# Side-chain swaps in a minibinder against RuvA

The target is the Holliday junction branch migration complex subunit RuvA from Flavobacteriales, or possibly one domain of it.

Target sequence: MITHLRGKLIEKNQSYLIIDCHGVGYHIHISLYTHSSLLEEEGKDICIHTYLFIKDNQHVLYGFFDKIERKIFSYLISVNGIGPSSAIMLLSSLTPYEIEKSISKEDIKAFDKVKGIGTKTAQRIIIELKDKFTKEIFYKKVKNENTPYSIKKEALSALSVLGFSTKESKKILDDILNEHPEFSVENLIKESLKKL

Starting minibinder, 92 residues: SDKEYYGALIRKLVAFYEKIERMYREAVEKKRKGEASPLEIVGAMLKVRRLREIALYIARALLMAVKESPENMEEGERILREIIRRLEAALQ

Predicted starting complex, target first:
Amino acid sequence: MITHLRGKLIEKNQSYLIIDCHGVGYHIHISLYTHSSLLEEEGKDICIHTYLFIKDNQHVLYGFFDKIERKIFSYLISVNGIGPSSAIMLLSSLTPYEIEKSISKEDIKAFDKVKGIGTKTAQRIIIELKDKFTKEIFYKKVKNENTPYSIKKEALSALSVLGFSTKESKKILDDILNEHPEFSVENLIKESLKKL
Amino acid sequence: SDKEYYGALIRKLVAFYEKIERMYREAVEKKRKGEASPLEIVGAMLKVRRLREIALYIARALLMAVKESPENMEEGERILREIIRRLEAALQ
């Protein structure tokens, strides 16, 4: 199982990424949610969460901006009649939050407007996944899965917008997180600005 | 000085915020005119949302930094509070 890939972004378009990991190029299918959420340009280092799908001797990697997107993808493909392509289409039409909200509210129309998803399939998604998304535990798991690495990525994006070099920003962020792994993104940015 | 340093950063945030809102207005206009596919519109709106999230992190961090400074930066604080208010409303 391949859970993530870290490497140089060689190519990014709306349907896939290519990431070079020490001389091995991985072709990774993505949603519009992931494409739109990734701010890194070609030539930059990235880390992407992955799901390896194996069918008919084909190995297909799917990529995700965050762990919640991957978890929702995994839930969607567990539904009879929903394959990876349909799940990617859903994540290219609705955010992970909108998918969760629509299932919890039994909003069939949110799903049956998506290409390749009919009313019967939309009903099946809701019936099979409602219990997984209406429980308070799911929201806690999403919040508790924020890691120092994901917090670092957000802060790095913010510092890049403000015009700071990626190399210098990474060094300062690593130093702060080593001493304060509990910092919020906002605190991490604030303390970084004091040192830059 | 802190006022010069954070003032420059606030100006960069304002420019970034204005760029995001231009992207939003352009996407809304293209949708209204039928000049973009539904998928292109969804992608644009997702990108706007992502950039607004980053802008909100920056604005909140800058407000915290400005408030911790011994220097008086009331105008900067006012600007940051307004941007935060607009971003929080837009991200609901």

The site is mostly helical. At one end lie target Leu32, Tyr33, Ser36 and Ser93. Target Ala158, Val161, Leu162, Phe164 and Leu193 form a nonpolar patch, bordered by charged residues such as Glu154, Glu186 and Lys190. The binder's second helix runs along the site, while its first helix meets the nonpolar patch.

All structures and outcomes here are computed rather than measured, with effects on binding inferred from models of the complex. Each mutant is compared with the parent sequence, meaning the best design up to that point. Swaps are always in the binder.

## Val42Lys and Leu51Met

On the second helix, Val42 rests against target Ser93 and Leu51 against target Leu39. Swapping both is predicted to be advantageous, and this mutant becomes the parent sequence. Both contacts persist, and Lys42 adds a salt bridge to target Glu98. That charge pair may help, although its effect cannot be separated from the methionine's.

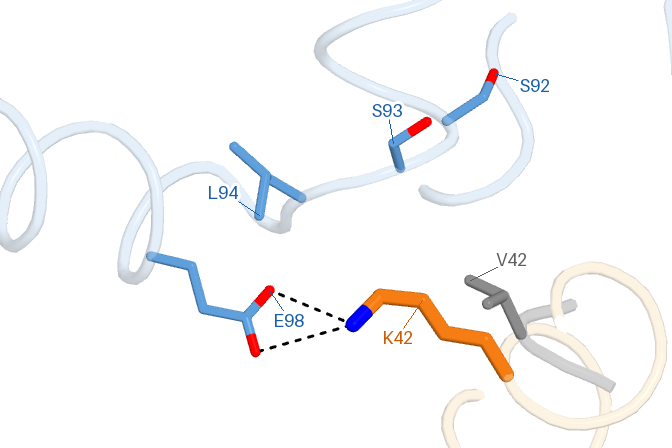
Val42Lys beside target Ser93 and Glu98, with the old side chain gray, the new one orange and target residues blue. Dashes in these pictures mark polar contacts in a single prediction; only those that persist from model to model count as bonds in the text.

## Lys12Asp and Ile58Glu

Binder Lys12, on the first helix, touches target Leu162 and hydrogen-bonds to its backbone. Ile58, on the second, sits against target Ala158, Val161 and Leu162. The mutant is expected to be a far weaker binder and is dropped. No reliable pose emerges, but burying a carboxylate in a nonpolar patch would plausibly be costly.

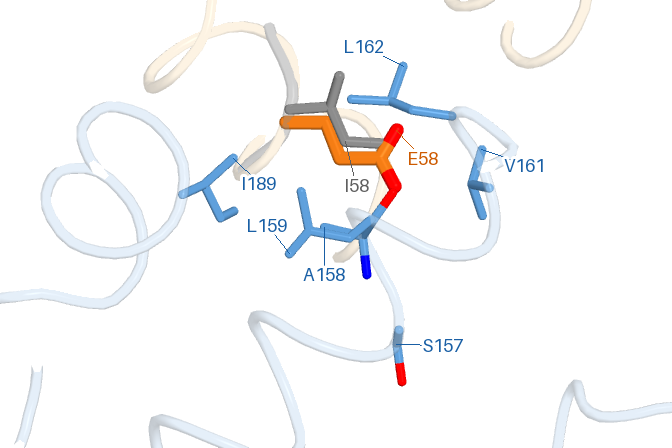
Ile58Glu, laid onto the parent's pose, near target Ala158, Val161 and Leu162.

## Lys12Ser and Ile58Lys

The same two neighbors of target Leu162 now become a small polar residue and a positive one. These swaps are predicted to be severely damaging, so the parent stays. Again the binder cannot be placed with confidence. Opposite charges at position 58 fare alike, suggesting a need for nonpolar packing, though position 12 changes both times.

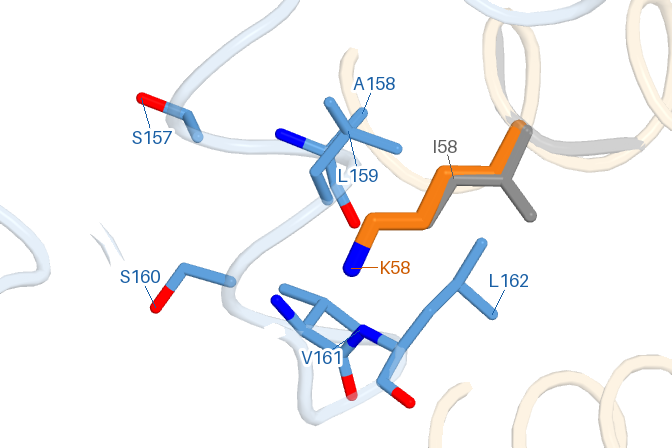
Ile58Lys, laid onto the parent's pose, near target Ala158, Val161 and Leu162.

## Tyr57Leu

Tyr57 lies on the second helix against target Glu154, Val185 and Glu186. Leucine is predicted to be tolerated, but is not adopted. It loses only the Glu154 contact, while binder Leu62 picks up target Leu193. The aromatic ring appears dispensable.

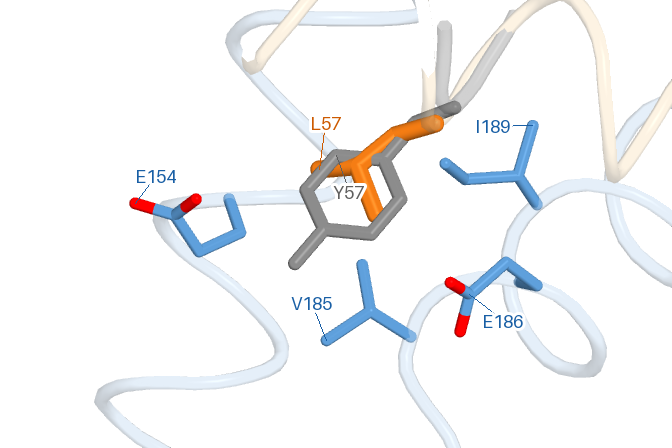
Tyr57Leu with target Glu154, Val185 and Glu186.

## Phe16Trp and Met51Arg

Phe16, on the first helix, contacts target Val161, and Met51 contacts target Leu39. A stronger binder is expected from this pair, and both swaps are carried forward. Each new residue keeps its partner, and Arg51 also hydrogen-bonds to the backbone of target Ser36 and Leu38, despite approaching the target's own positive Lys12. Arginine suits exposed backbone carbonyls and tryptophan offers a broader packing surface, so either could contribute.

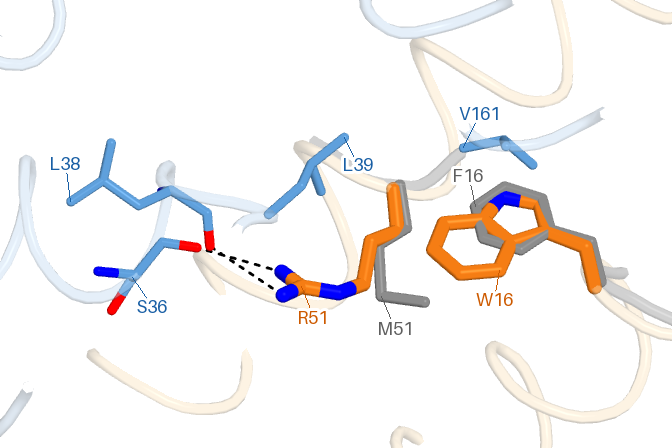
Met51Arg and Phe16Trp with target Ser36, Leu38, Leu39 and Val161.

## Leu9Lys and Lys42Thr

Leu9, on the first helix, nestles among target Leu162, Phe164 and Leu193. Lys42 pairs with target Glu98, touches Ser93 and now hydrogen-bonds to that serine's backbone. The combination is predicted to be damaging and is discarded. Lys9 retains only target Phe164, Thr42 shifts to target Leu32, and binder Lys12 loses its hydrogen bond. A charge at position 9 probably unsettles the nonpolar cluster, but the threonine may share the blame.

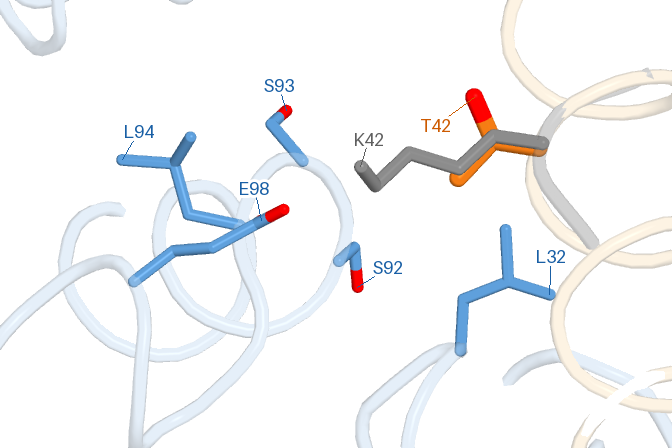
Lys42Thr with target Leu32, Ser93 and Glu98.

## Lys12Ala

This swap trims the side chain that touches target Leu162 and bonds to its backbone. Predicted binding is essentially unchanged, and the parent is retained. Ala12 only grazes that leucine, so the hydrogen bond seems to be worth little. This points toward position 58 as the main problem in the earlier pairs involving binder Lys12.

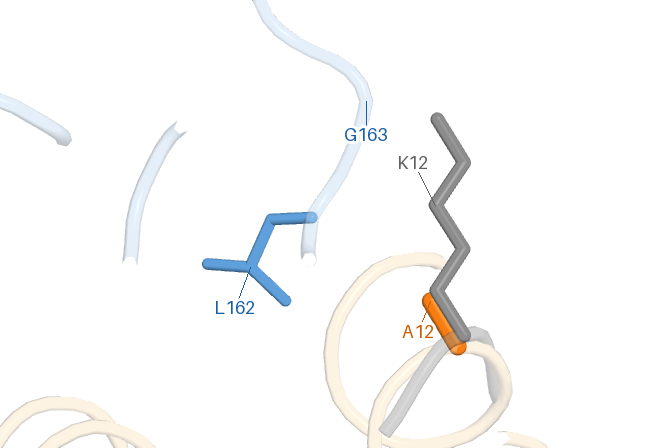
Lys12Ala next to target Leu162 and Gly163.

## Tyr5Arg

Early in the first helix, Tyr5 leans on target Phe164 and hydrogen-bonds to the backbone of target Leu193. The swap is predicted to be tolerated, without displacing the parent. Arg5 bonds to the backbone of target Leu193 and Leu196, but the Phe164 contact goes, and binder Tyr6 leaves target Leu193. Polar gains may offset the lost packing.

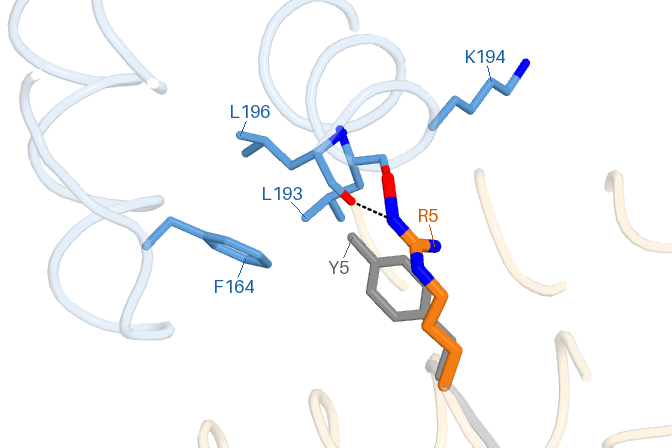
Tyr5Arg with target Phe164, Leu193 and Leu196.

## Leu39Met and Glu68Gly

These positions lie at opposite ends of the second helix. Binder Leu39 touches target Leu32, while Glu68 forms salt bridges with target Lys190 and Lys194, close to Glu191. The mutant is expected to bind about as well as the parent and is set aside. Met39 keeps the leucine contact, whereas Gly68 has no consistent partner. Salt bridges at an edge compete with water, and relief from the target's negative Glu191 may also soften their loss.

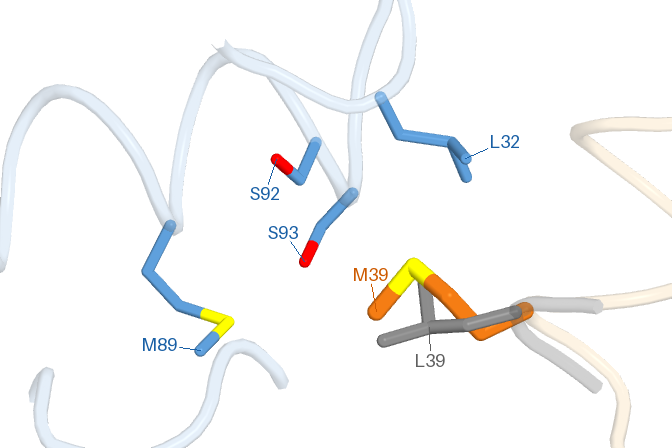
Leu39Met with target Leu32, Met89, Ser92 and Ser93.

## Trp16Phe and Gly43Lys

Trp16 covers target Val161, and the backbone of Gly43, in the second helix, hydrogen-bonds to target Ser36. The result is expected to be a weaker binder, so neither swap is kept. Phe16 still reaches the valine, Lys43 trades the hydrogen bond for contact with target Leu32, and Lys42 stops packing against target Ser93. The cause could be the smaller ring or a long side chain where the helix approaches closely.

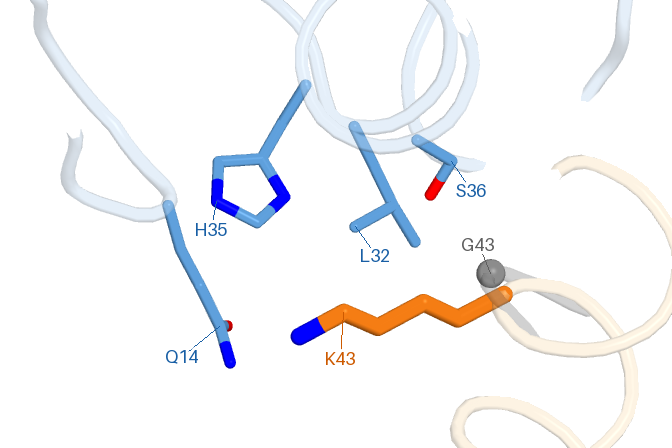
Gly43Lys with target Gln14, Leu32, His35 and Ser36.

## Leu39Phe and Glu40Asp

Binder Leu39 meets target Leu32, while its neighbor Glu40 has no lasting contact with the target. Together the swaps are predicted to be tolerated, and the parent stands. Phe39 touches target Gln14 and Leu32, Asp40 hydrogen-bonds to that glutamine, and binder Lys42 and Leu46 also reach the leucine. The contacts do not explain why these additions bring no gain.

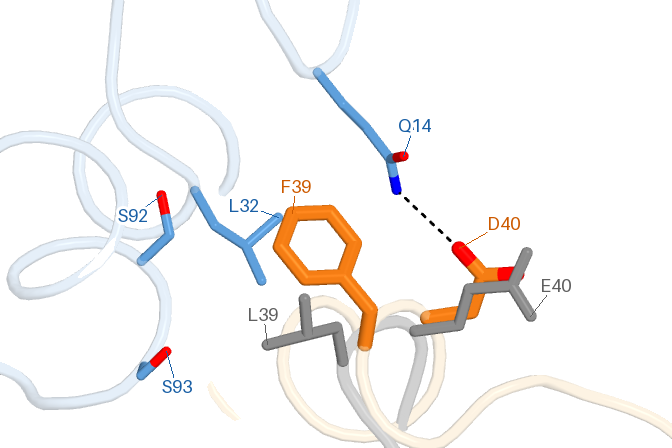
Leu39Phe and Glu40Asp near target Gln14 and Leu32.

## Lys42Ile and Arg51Met

Lys42 engages target Ser93 and Glu98, while Arg51 touches target Leu39 and bonds to the backbone of Ser36 and Leu38. Replacing both is predicted to be damaging, and the mutant is dropped. Ile42 moves to target Leu32, and Met51 holds only target Leu39. Losing polar contacts at both positions is a likely reason, though neither swap is tested alone.

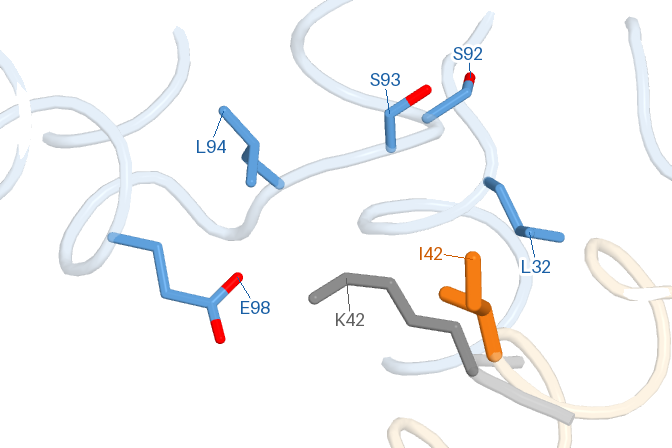
Lys42Ile with target Leu32, Ser93 and Glu98.

## Lys42Gly and Glu68Asp

Both old residues make salt bridges, Lys42 to target Glu98 and Glu68 to target Lys190 and Lys194. The predicted effect is neutral, leaving the parent in place. Gly42 makes no stable contact, the shorter Asp68 reaches only target Lys190, and binder Leu46 gains target Leu32.

The bridge to target Glu98 therefore looks optional. The preceding mutant may have suffered instead from losing Arg51, or from branching near the backbone at position 42, a feature shared by isoleucine, threonine and valine.

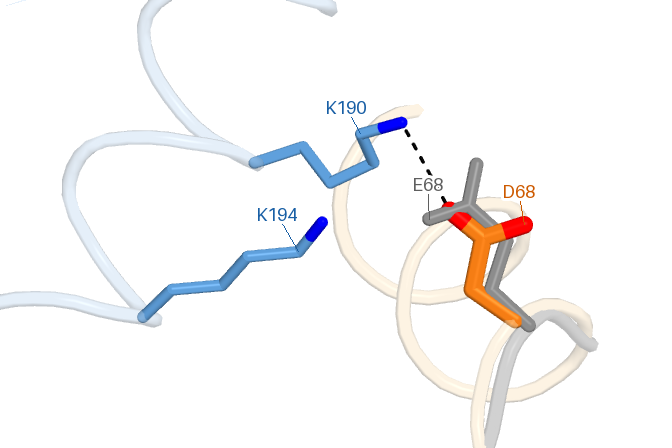
Glu68Asp with target Lys190 and Lys194, the old binder laid onto the new pose.

## Leu46Ile

In the parent sequence, Leu46 sits on the second helix against target Ser36 and Thr95. Its isomer is predicted to be advantageous and is carried forward. Ile46 keeps both partners and adds target Tyr33. Meanwhile, Lys42 shifts its packing from target Ser93 to Leu32, and Arg51 loses its bond to target Ser36 but moves clear of target Lys12. Since size and charge are unchanged, a better fit of shape is the likely explanation.

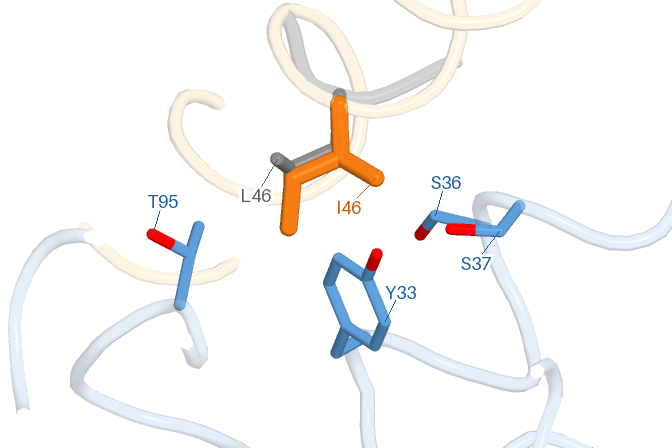
Leu46Ile among target Tyr33, Ser36, Ser37 and Thr95.

## Gly43Ala and Lys47Arg

One helical turn apart, Gly43 and Lys47 both meet target Ser36, through a backbone hydrogen bond and packing respectively. This mutant is expected to be neither stronger nor weaker, and is not adopted. Ala43 gives up the bond and touches target Leu32, while Arg47 stays on the serine. There appears to be room for a methyl group at position 43.

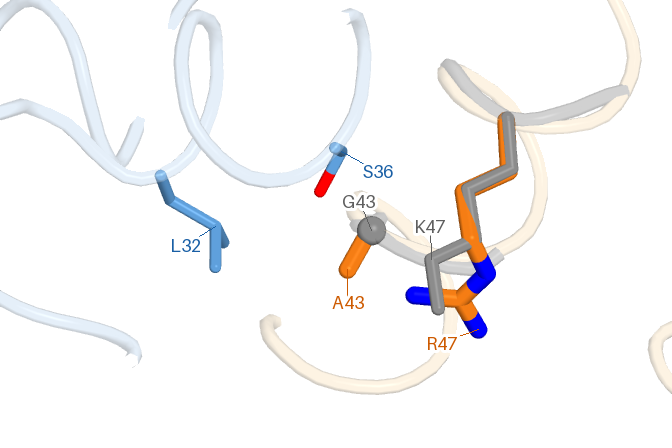
Gly43Ala and Lys47Arg with target Leu32 and Ser36.

## Leu39Gln

Binder Leu39, which rests on target Leu32, becomes a polar amide. Glutamine is predicted to be tolerated, and the parent remains. It makes only a glancing contact with that leucine, suggesting, as methionine and phenylalanine do here, that this edge position contributes little.

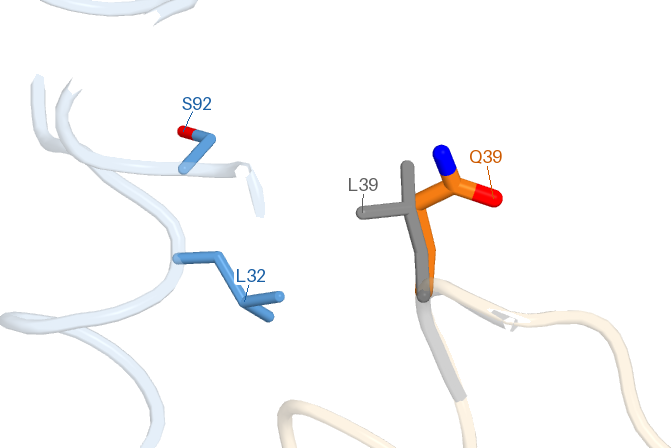
Leu39Gln near target Leu32 and Ser92.

## Ile46His

Ile46 fits among target Tyr33, Ser36 and Thr95. With histidine there, a much weaker binder is expected, so isoleucine stays. His46 keeps the first two contacts and hydrogen-bonds to target Ser37, but loses Thr95, while binder Lys42 leaves target Leu32. A flat, polar ring probably fills this space poorly, at a cost the new bond cannot repay.

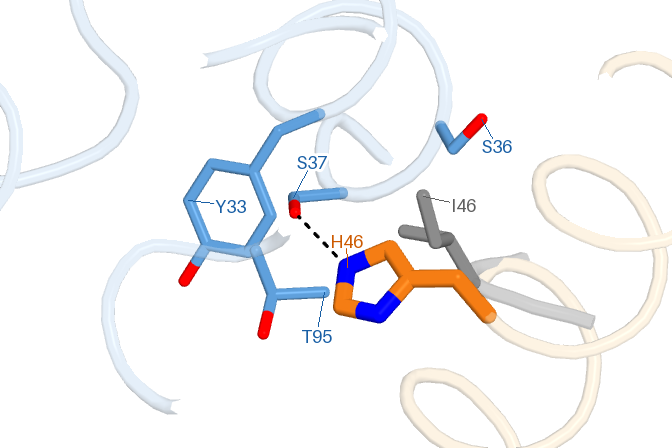
Ile46His among target Tyr33, Ser36, Ser37 and Thr95.

## Lys47Ile and Ile58Val

Lys47 touches target Ser36, and Ile58 spans target Ala158, Val161 and Leu162. The pair is predicted to be highly damaging and is discarded. Ile47 still meets the serine, but Val58 no longer reaches target Val161. Binder Leu39 also leaves target Leu32, and Arg51 leaves target Leu39. Underfilling the nonpolar patch may loosen the whole helix, although the swap at position 47 could contribute.

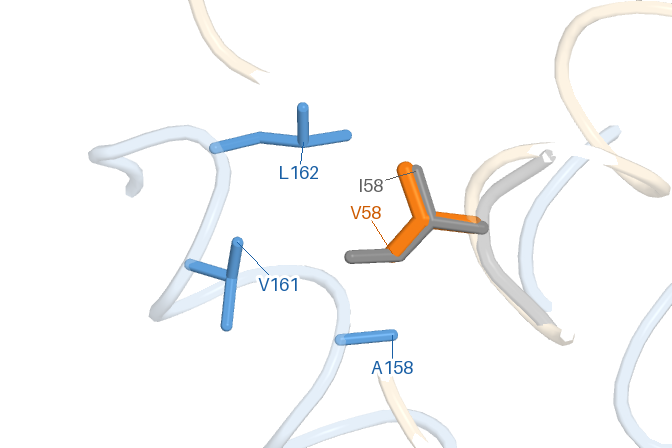
Ile58Val with target Ala158, Val161 and Leu162.

## The resulting design

The best design overall is the Leu46Ile mutant, which differs from the start by Phe16Trp, Val42Lys, Leu46Ile and Leu51Arg. It is expected to be a far stronger binder than the starting design, and its interface is modelled with confidence.

Final sequence: SDKEYYGALIRKLVAWYEKIERMYREAVEKKRKGEASPLEIKGAMIKVRRRREIALYIARALLMAVKESPENMEEGERILREIIRRLEAALQ

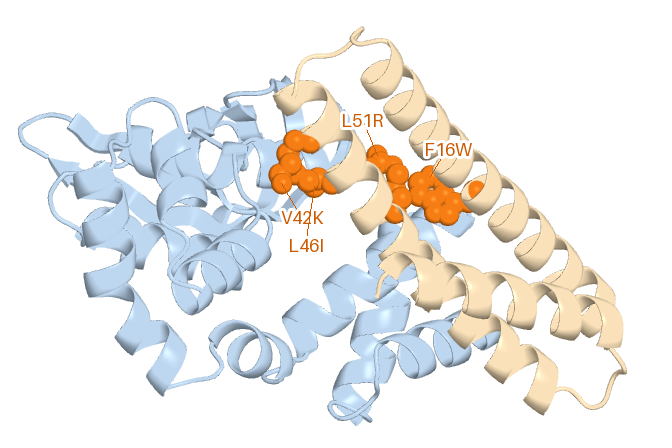
The whole final complex, with the target pale blue, the binder pale orange and the side chains that differ from the start as orange spheres.

## What this target wants from a binder

The predictions favor well-fitted nonpolar side chains at two places on the second helix: isoleucine at 46, against target Tyr33, Ser36 and Thr95, and isoleucine at 58, against target Ala158, Val161 and Leu162. Single swaps support the first, while the second rests on paired swaps. Paired evidence also favors leucine at 9 and tryptophan at 16 over the nonpolar patch, and arginine at 51 beside target Leu39. Binder Arg50 and Arg60 pair with target Glu154 and Glu186 respectively, but their importance is untested.

Binder positions 5, 12, 39, 57 and 68 look more forgiving, and lysine at 42 suits target Glu98 without appearing essential. The predictions argue against charge at 9 or 58, a shorter side chain at 58, histidine at 46 and possibly a long side chain at 43. On this surface, they generally favor preserving close nonpolar fit over adding polar contacts at the rim.